Sequence variants of a minibinder against a Treponema phosphoesterase

The target is a calcineurin-like phosphoesterase superfamily protein from Treponema.

Target sequence: MFTQITTDDFSLGYSPEKIYLTSDLHLFHINIIKYCNRPFEYSAEGCTKMNEFILKKFDALPEDCLIWNFGDVFLNLRLGNDRIMQDIMRMKKNRKMCLILGNHDFRARKKPFPNYIEYFKYLGFDEVYKGPLQFGNYIFSHEPVFIEKESGLVNIHGHTHEKMVTEDYFLSEYNKSFSHKKVNPEQYKNICMDANDFHILKWEEIIKAF

Starting binder sequence: GLSDLTPEEATEFYERLREKLDKPEAQALKEEVKNGKLTKEEFIDNMIYFGRDLKKFNPDKPVTDDDIEAFVKKFLKE

In silico complex, binder last:
Amino acid sequence: MFTQITTDDFSLGYSPEKIYLTSDLHLFHINIIKYCNRPFEYSAEGCTKMNEFILKKFDALPEDCLIWNFGDVFLNLRLGNDRIMQDIMRMKKNRKMCLILGNHDFRARKKPFPNYIEYFKYLGFDEVYKGPLQFGNYIFSHEPVFIEKESGLVNIHGHTHEKMVTEDYFLSEYNKSFSHKKVNPEQYKNICMDANDFHILKWEEIIKAF
Amino acid sequence: GLSDLTPEEATEFYERLREKLDKPEAQALKEEVKNGKLTKEEFIDNMIYFGRDLKKFNPDKPVTDDDIEAFVKKFLKE
């Protein structure tokens, strides 16, 4: 069973038109340029340009809004990295930011923090969760989760970058527990930057498709 | 961690990591470290994730970041 969240948990008091979702920024991640064919040079300079391009997308958002980030924010975040914390401050401004931890959000050196939730709150996120989370018929997760075709559920997710969620995703060697299950790709919304031309998506536009 | 792997599995892990580090793109980044365009820390951080992506080795008890970092530091000195 998925962890339930309330309307207040999801919205933090914001009206729906002020809620934005994104995932898989991968700031400072030089290798993501090759992995996902991002349009930047595979170099230190290309990564700097990629970071700036992504941060400018946040600059264009309203000054007072709610941002949900579904994980994989920075490569190898380290306590005391002024550049990383300045980038988080630039995204946050007068906003609220919620995070669902992704598989690459961990740092080996999160001391003195007892866990990654406390660490990412220290970096500037207002709320930090381990997913999956359920909000009504929506399942929020970093990685796609299996949902039954007839369930009426929708999985809003990251992790797969530019790729669609199909039965093959769940049948891969890393998802061998899934067999004989049917998947409706229409029940999955990929909010990765790579799948959305680096746009940060409006909640209201996401849910109109469902 | 590395201690959860057999000697043969550990050898294969480092061979696959070495293969990725020997590729021209990783060699080009190593040159950027030498030229001051990329810090050693940025390089190490990127290569730690490279080693973590070798997912066929014990995903419940993965090779530690310290183990990967030690190997990458040796690679940088070459």

All structures and outcomes here come from computation, and none is measured in an assay.

What happens on changing the binder's Tyr49 to Leu, in helix 3, where the ring rests against the target's Leu75 and His104? The replacement is predicted to be harmless but is not kept. Leucine retains both neighbors and adds the target's His29, suggesting that the ring is dispensable.

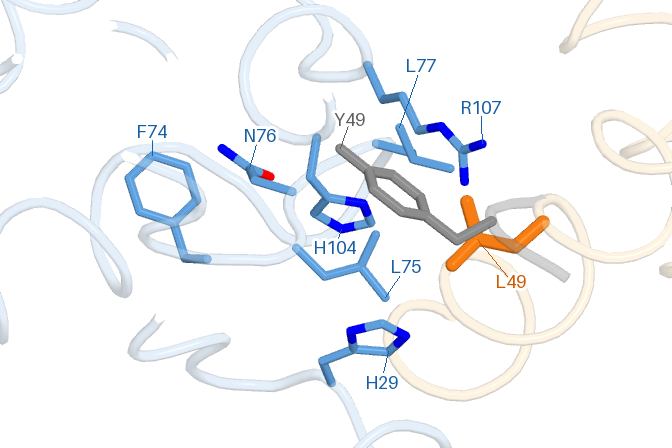
Tyr49 to Leu, with the old side chain gray, the new one orange, and target residues including His29, Leu75 and His104 blue. In every panel, a dashed line is a polar contact in that particular model; only those that persist from model to model count as bonds in the text.

How does a candidate fare with Glu42 to Leu and Phe50 to Leu, both in helix 3? Glu42 has no steady partner, while Phe50 lies against the target's Tyr35. The pair is predicted to improve binding, and this candidate becomes the parent sequence, the basis for further replacements. Leu42 meets the target's Phe28 and Ile30, whereas Leu50 only grazes Asn31 and Tyr35. The new hydrophobic packing is a plausible cause, though the two effects are not separated.

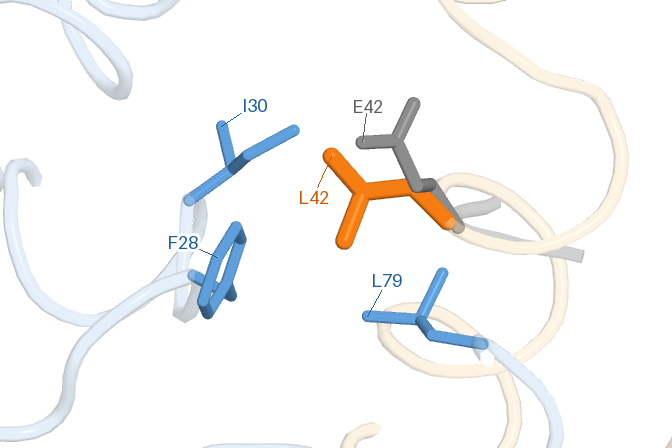
Glu42 to Leu, beside the target's Phe28, Ile30 and Leu79.

What if Asn46 to Arg accompanies Tyr49 to Leu? In helix 3, Asn46 hydrogen-bonds to the target backbone at Phe28 and Ile30, and Tyr49 now touches Leu75, Leu77, His104 and Arg107. The modelled interaction gets far weaker, with no reliable placement of the binder. Since Leu49 is tolerated in the starting design, suspicion falls on arginine, which may be too long for this site.

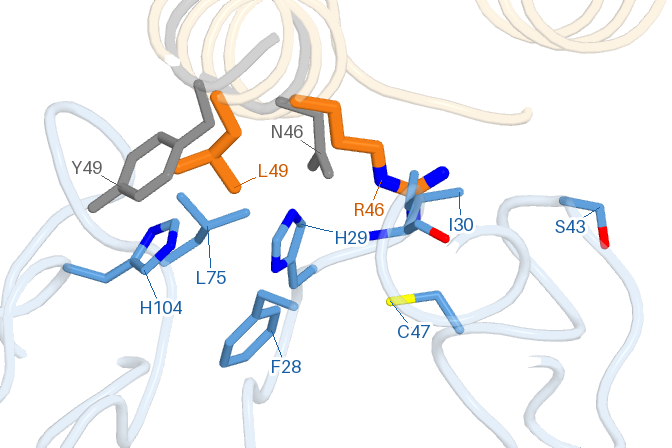
Asn46 to Arg and Tyr49 to Leu, overlaid on the parent pose near the target's Phe28, Ile30 and Leu75.

What follows from Leu38 to Phe with Asp45 to Phe? The loop residue Leu38 touches the target's Ile30 and Ala44, and Asp45 in helix 3 hydrogen-bonds to its backbone at Leu77 and Arg78. This candidate is computed to be strongly unfavorable. No dependable bound structure emerges, so crowding by either ring is only a conjecture.

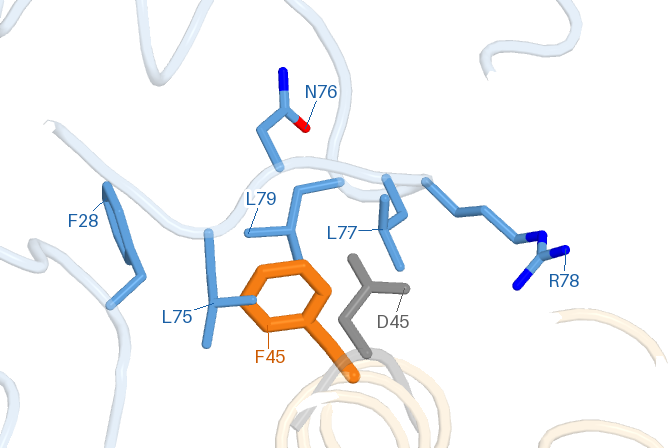
Asp45 to Phe, overlaid on the parent pose beside the target loop from Leu75 to Leu79.

How do Glu41 to Leu and Asp45 to Arg play out in helix 3? Glu41 brushes the target's Arg78, and Asp45 holds the backbone of that same loop. Together they are predicted to impair binding severely, leaving the binder's position uncertain. Repulsion between the new arginine and the target's Arg78 could contribute, as could the loss of two nearby negative charges.

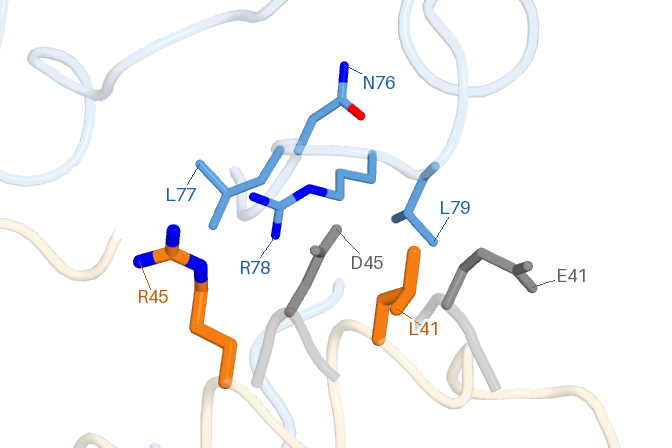
Glu41 to Leu and Asp45 to Arg, superimposed on the parent pose near the target's Leu77 and Arg78.

What is the effect of Glu25 to Ile with Leu38 to Met? Glu25, in helix 2, lies against the target's Tyr42 and forms a salt bridge with Lys34, while Leu38 covers Ile30 and Ala44. The candidate comes out far behind in the prediction. Its contacts cannot be assigned, but a lost charge pair or a poorer fit in the loop might be responsible.

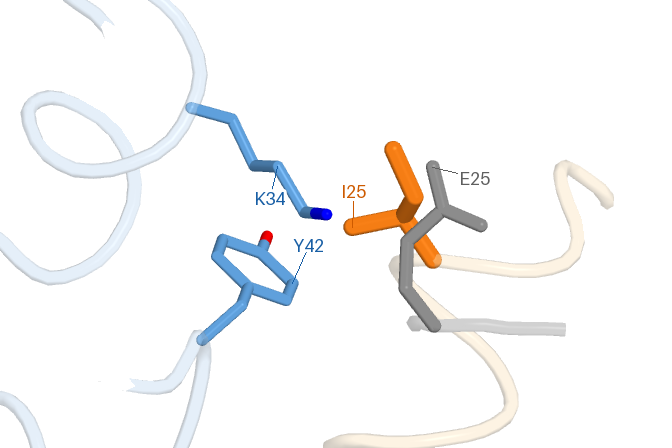
Glu25 to Ile, beside the target's Lys34 and Tyr42.

Where does a candidate with Asn46 to Glu and Leu50 to Asn stand? Asn46 bonds to the target backbone at Phe28 and Ile30, and Leu50 skims Asn31 and Tyr35. The pair is predicted to be harmful. Glu46 hydrogen-bonds to the target's Ile30 and Asn31 but no longer to Phe28, Asn50 scarcely reaches Asn31, and the binder's Leu42 parts from Ile30. The longer side chain at 46 may disturb the local fit.

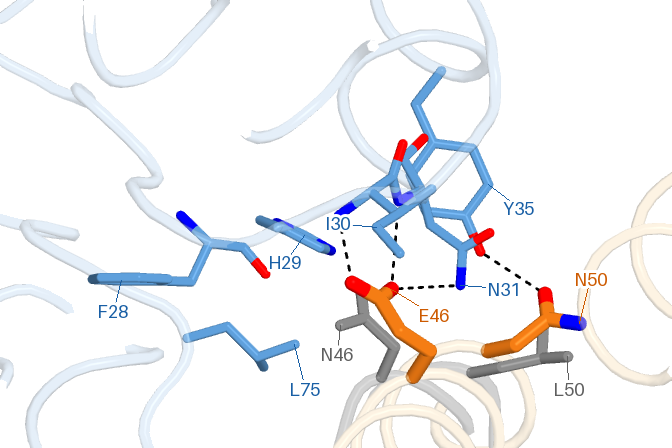
Asn46 to Glu and Leu50 to Asn, near the target's Phe28, Ile30, Asn31 and Tyr35.

What does Asp45 to Met do alone, given the aspartate's hydrogen bonds to the target backbone at Leu77 and Arg78? Predicted binding is essentially unchanged, and the parent sequence stays. Methionine lies along the target loop from Leu75 to Leu79, so broader packing may make up for the missing bonds.

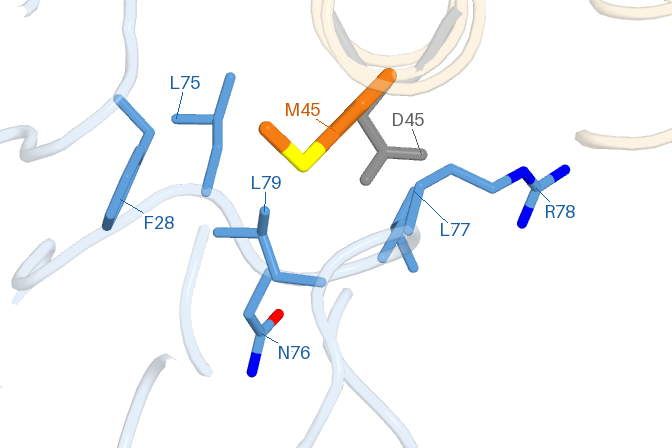
Asp45 to Met, with the target loop from Leu75 to Leu79.

What about Glu32 to His with Lys37 to Ser? Glu32 in helix 2 touches the target's Ser43 and hydrogen-bonds to the backbone of Ala44, which the binder's loop residue Lys37 just reaches. The modelled interaction becomes much weaker, without a trustworthy arrangement of the two chains. Losing the glutamate's hydrogen bond is one possible reason.

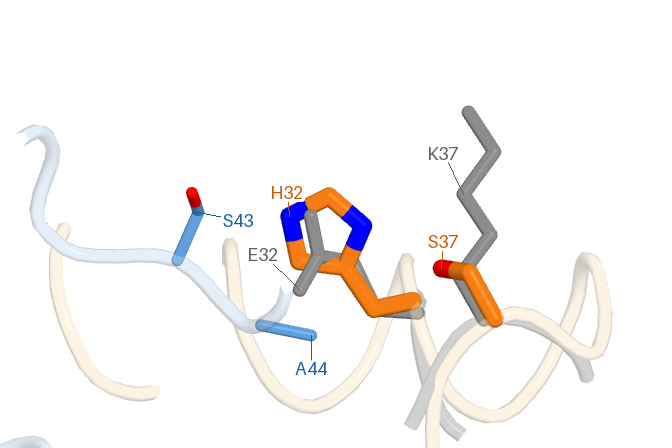
Glu32 to His and Lys37 to Ser, overlaid on the parent pose by the target's Ser43 and Ala44.

How does Leu42 to Arg affect the binder, where leucine sits against the target's Phe28 and Ile30? It is computed to be unfavorable. Arginine leaves both residues for the target's Leu79, and the binder's Asp45 loses its hydrogen bond to Leu77. Neither glutamate nor arginine engages the patch that leucine covers, which suggests that position 42 suits a nonpolar side chain.

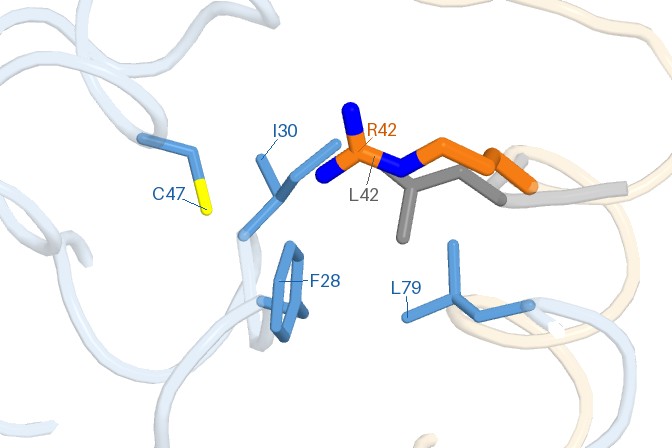
Leu42 to Arg, among the target's Phe28, Ile30 and Leu79.

What results from Asn46 to Ser with Asp65 to Pro? Asn46 bonds to the target's Phe28 and Ile30, while Asp65 in helix 4 has only glancing contact with Leu77. The combination is predicted to be very harmful, and no binding geometry is settled. Serine may be too short to bridge the target backbone, and proline may distort the helix.

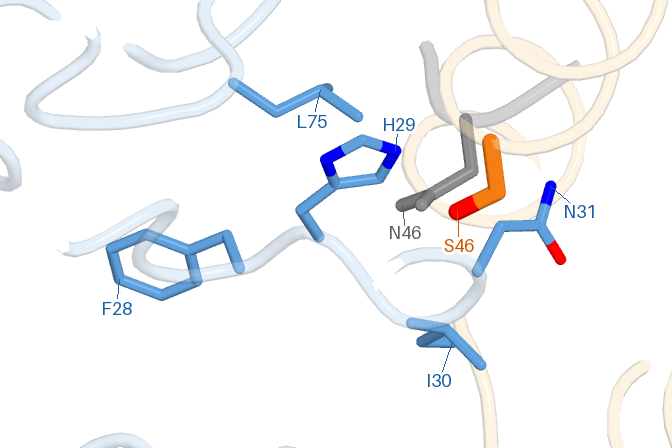
Asn46 to Ser, near the target's Phe28, Ile30 and Asn31.

How does the binder respond to Leu29 to Ile and Met47 to Tyr? Leu29 in helix 2 nestles among the target's Ile30, Tyr42 and Ser43, and Met47 in helix 3 hardly meets Asn31. The prediction puts this candidate far behind and cannot place it with confidence. Altered branching at 29 or extra bulk at 47 might spoil the fit.

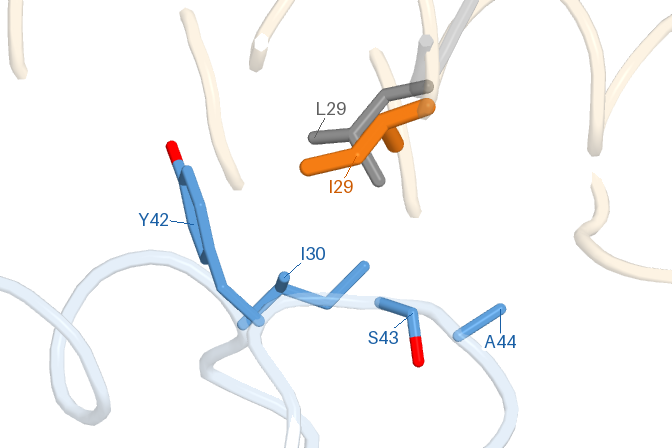
Leu29 to Ile, beside the target's Ile30, Tyr42 and Ser43.

What comes of Lys37 to Leu with Asn46 to Met? Lys37 lightly touches the target's Ala44, and Asn46 bridges its backbone at Phe28 and Ile30. Binding is predicted to be greatly impaired, with no credible docked structure. Methionine cannot reproduce the amide's hydrogen bonds, a likely cause, although each Asn46 replacement so far comes with a second change.

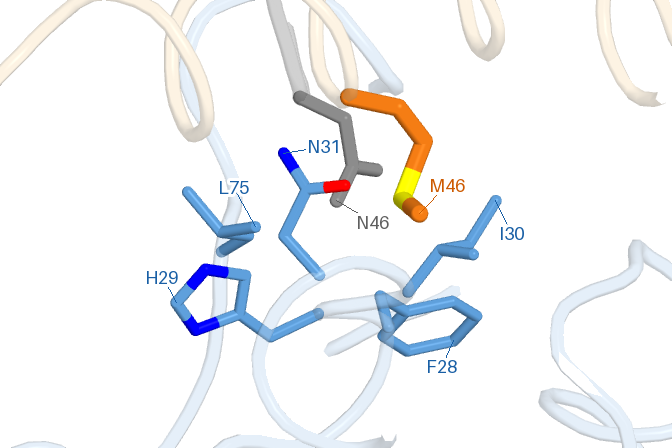
Asn46 to Met, superimposed on the parent pose near the target's Phe28, Ile30 and Asn31.

What happens with Tyr49 to Asp and Glu69 to Asp? Tyr49 contacts the target's Leu75, Leu77, His104 and Arg107, and Glu69 in helix 4 forms a salt bridge with Arg78. The modelled interaction gets far stronger, and both replacements enter the parent sequence. Asp49 hydrogen-bonds to the target's His29, Asn31 and Tyr35, while Asp69 pairs with Arg109. The binder's Asn46 also gains a bond to the backbone of Asn31. A small carboxylate at 49 appears to satisfy polar groups that neither tyrosine nor leucine bonds with.

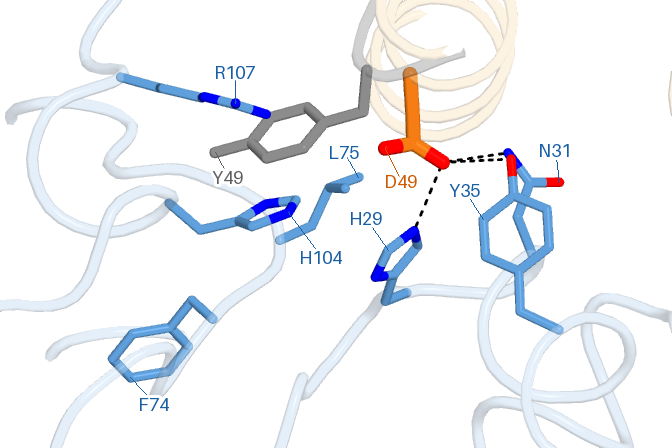
Tyr49 to Asp, with the target's His29, Asn31, Tyr35 and Leu75.

What does Arg52 to Glu do in helix 3, where the arginine lies against the target's Arg107? It is predicted to be helpful and is carried forward. Glu52 keeps the contact and forms a salt bridge with Arg107, so the gain probably comes from turning repulsion into attraction.

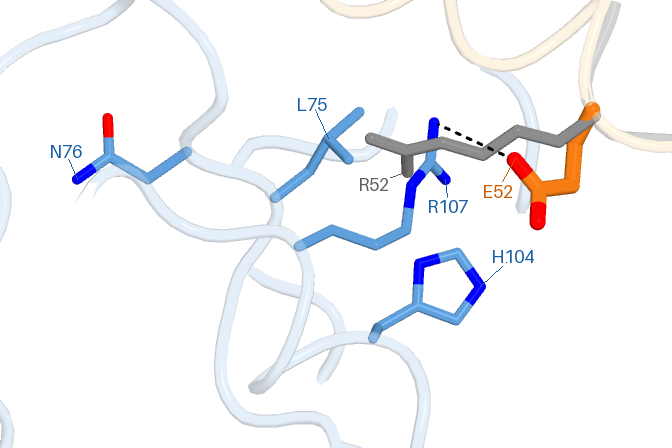
Arg52 to Glu, near the target's His104 and Arg107.

How does Asp69 to Glu compare, now that the aspartate pairs with the target's Arg78? It comes out level in the prediction and is not adopted. Glutamate reaches both Arg78 and Arg109 on the target. Either acid seems to serve, which points to Asp49 as the main source of the earlier large gain.

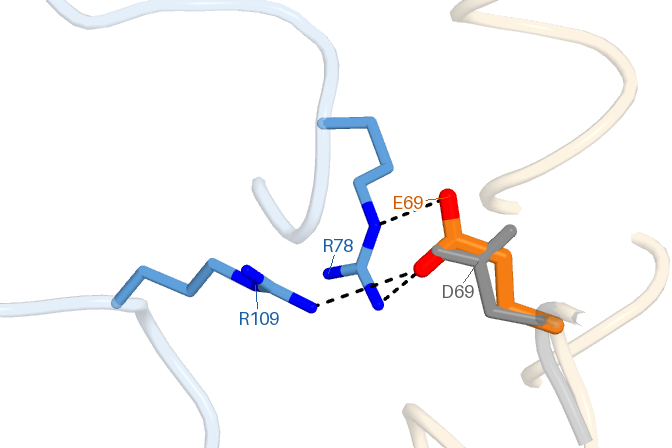
Asp69 to Glu, with the target's Arg78 and Arg109.

What if Asp66 to Asn joins Asp69 to Glu in helix 4? Asp66 forms salt bridges with the target's Arg78 and Arg109, and Asp69 with Arg78. The pair is computed to be neutral, so the parent sequence stands. Asn66 hydrogen-bonds to Arg78, and Glu69 pairs with both arginines, perhaps covering for the lost charge.

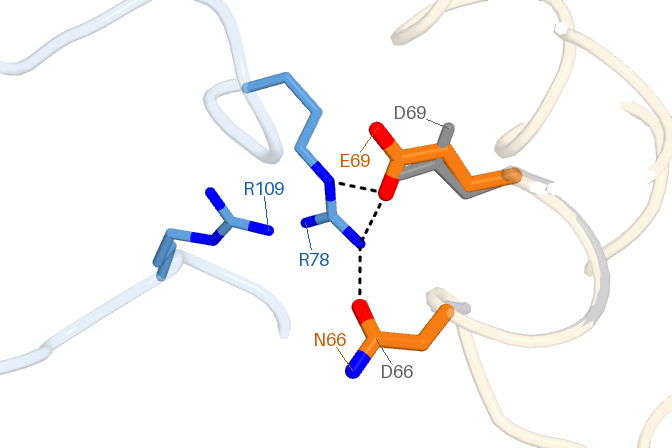
Asp66 to Asn and Asp69 to Glu, beside the target's Arg78 and Arg109.

How do Asp45 to Phe and Ile48 to Met fare in helix 3? Asp45 now hydrogen-bonds to the target backbone at Leu77, Arg78 and Leu79, and Ile48 leans on Leu77. The replacements are predicted to impair binding. Phe45 touches the target's Asn76, Arg78 and Leu79 without those bonds, and Met48 finds no steady partner. Because methionine is tolerated at 45 in an earlier parent sequence, the rigid ring or the lost Ile48 contact may matter more than the bonds themselves.

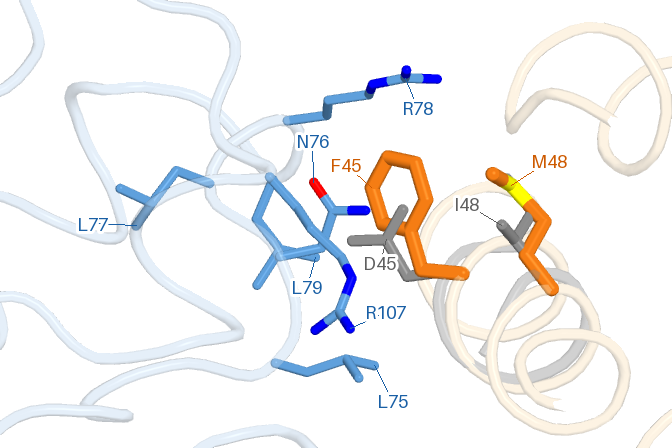
Asp45 to Phe and Ile48 to Met, near the target's Asn76, Leu77, Arg78 and Leu79.

The best design overall carries Glu42 to Leu, Tyr49 to Asp, Phe50 to Leu, Arg52 to Glu and Glu69 to Asp. It comes out far ahead of the start in the prediction, with a confidently modelled interface.

Final binder sequence: GLSDLTPEEATEFYERLREKLDKPEAQALKEEVKNGKLTKELFIDNMIDLGEDLKKFNPDKPVTDDDIDAFVKKFLKE

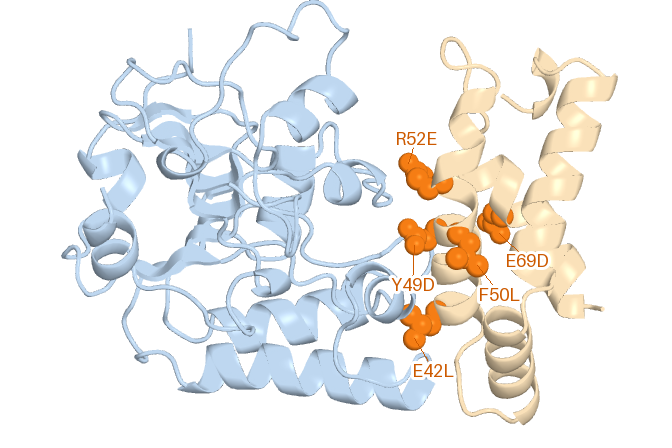
The whole final complex, with the target pale blue, the binder pale orange, and side chains that differ from the start as orange spheres.

The predictions favor an interface centered on binder helix 3: a nonpolar Leu42 against the target's Phe28 and Ile30, Asn46 bonding to the neighboring backbone, and a small, acidic Asp49 reaching His29, Asn31 and Tyr35. Position 45 accepts aspartate or flexible methionine along the target loop around Leu77. Acidic side chains suit the target's arginines, with Glu52 facing Arg107 and the more adaptable positions 66 and 69 facing Arg78 and Arg109.

The predictions argue against arginine at binder positions 42 and 52. On the less certain evidence of paired replacements, they also disfavor replacing Asn46 or putting phenylalanine or arginine at 45, and they favor keeping the binder's Glu25, Leu29, Glu32 and Leu38 against the target's Tyr42, Ser43 and Ala44.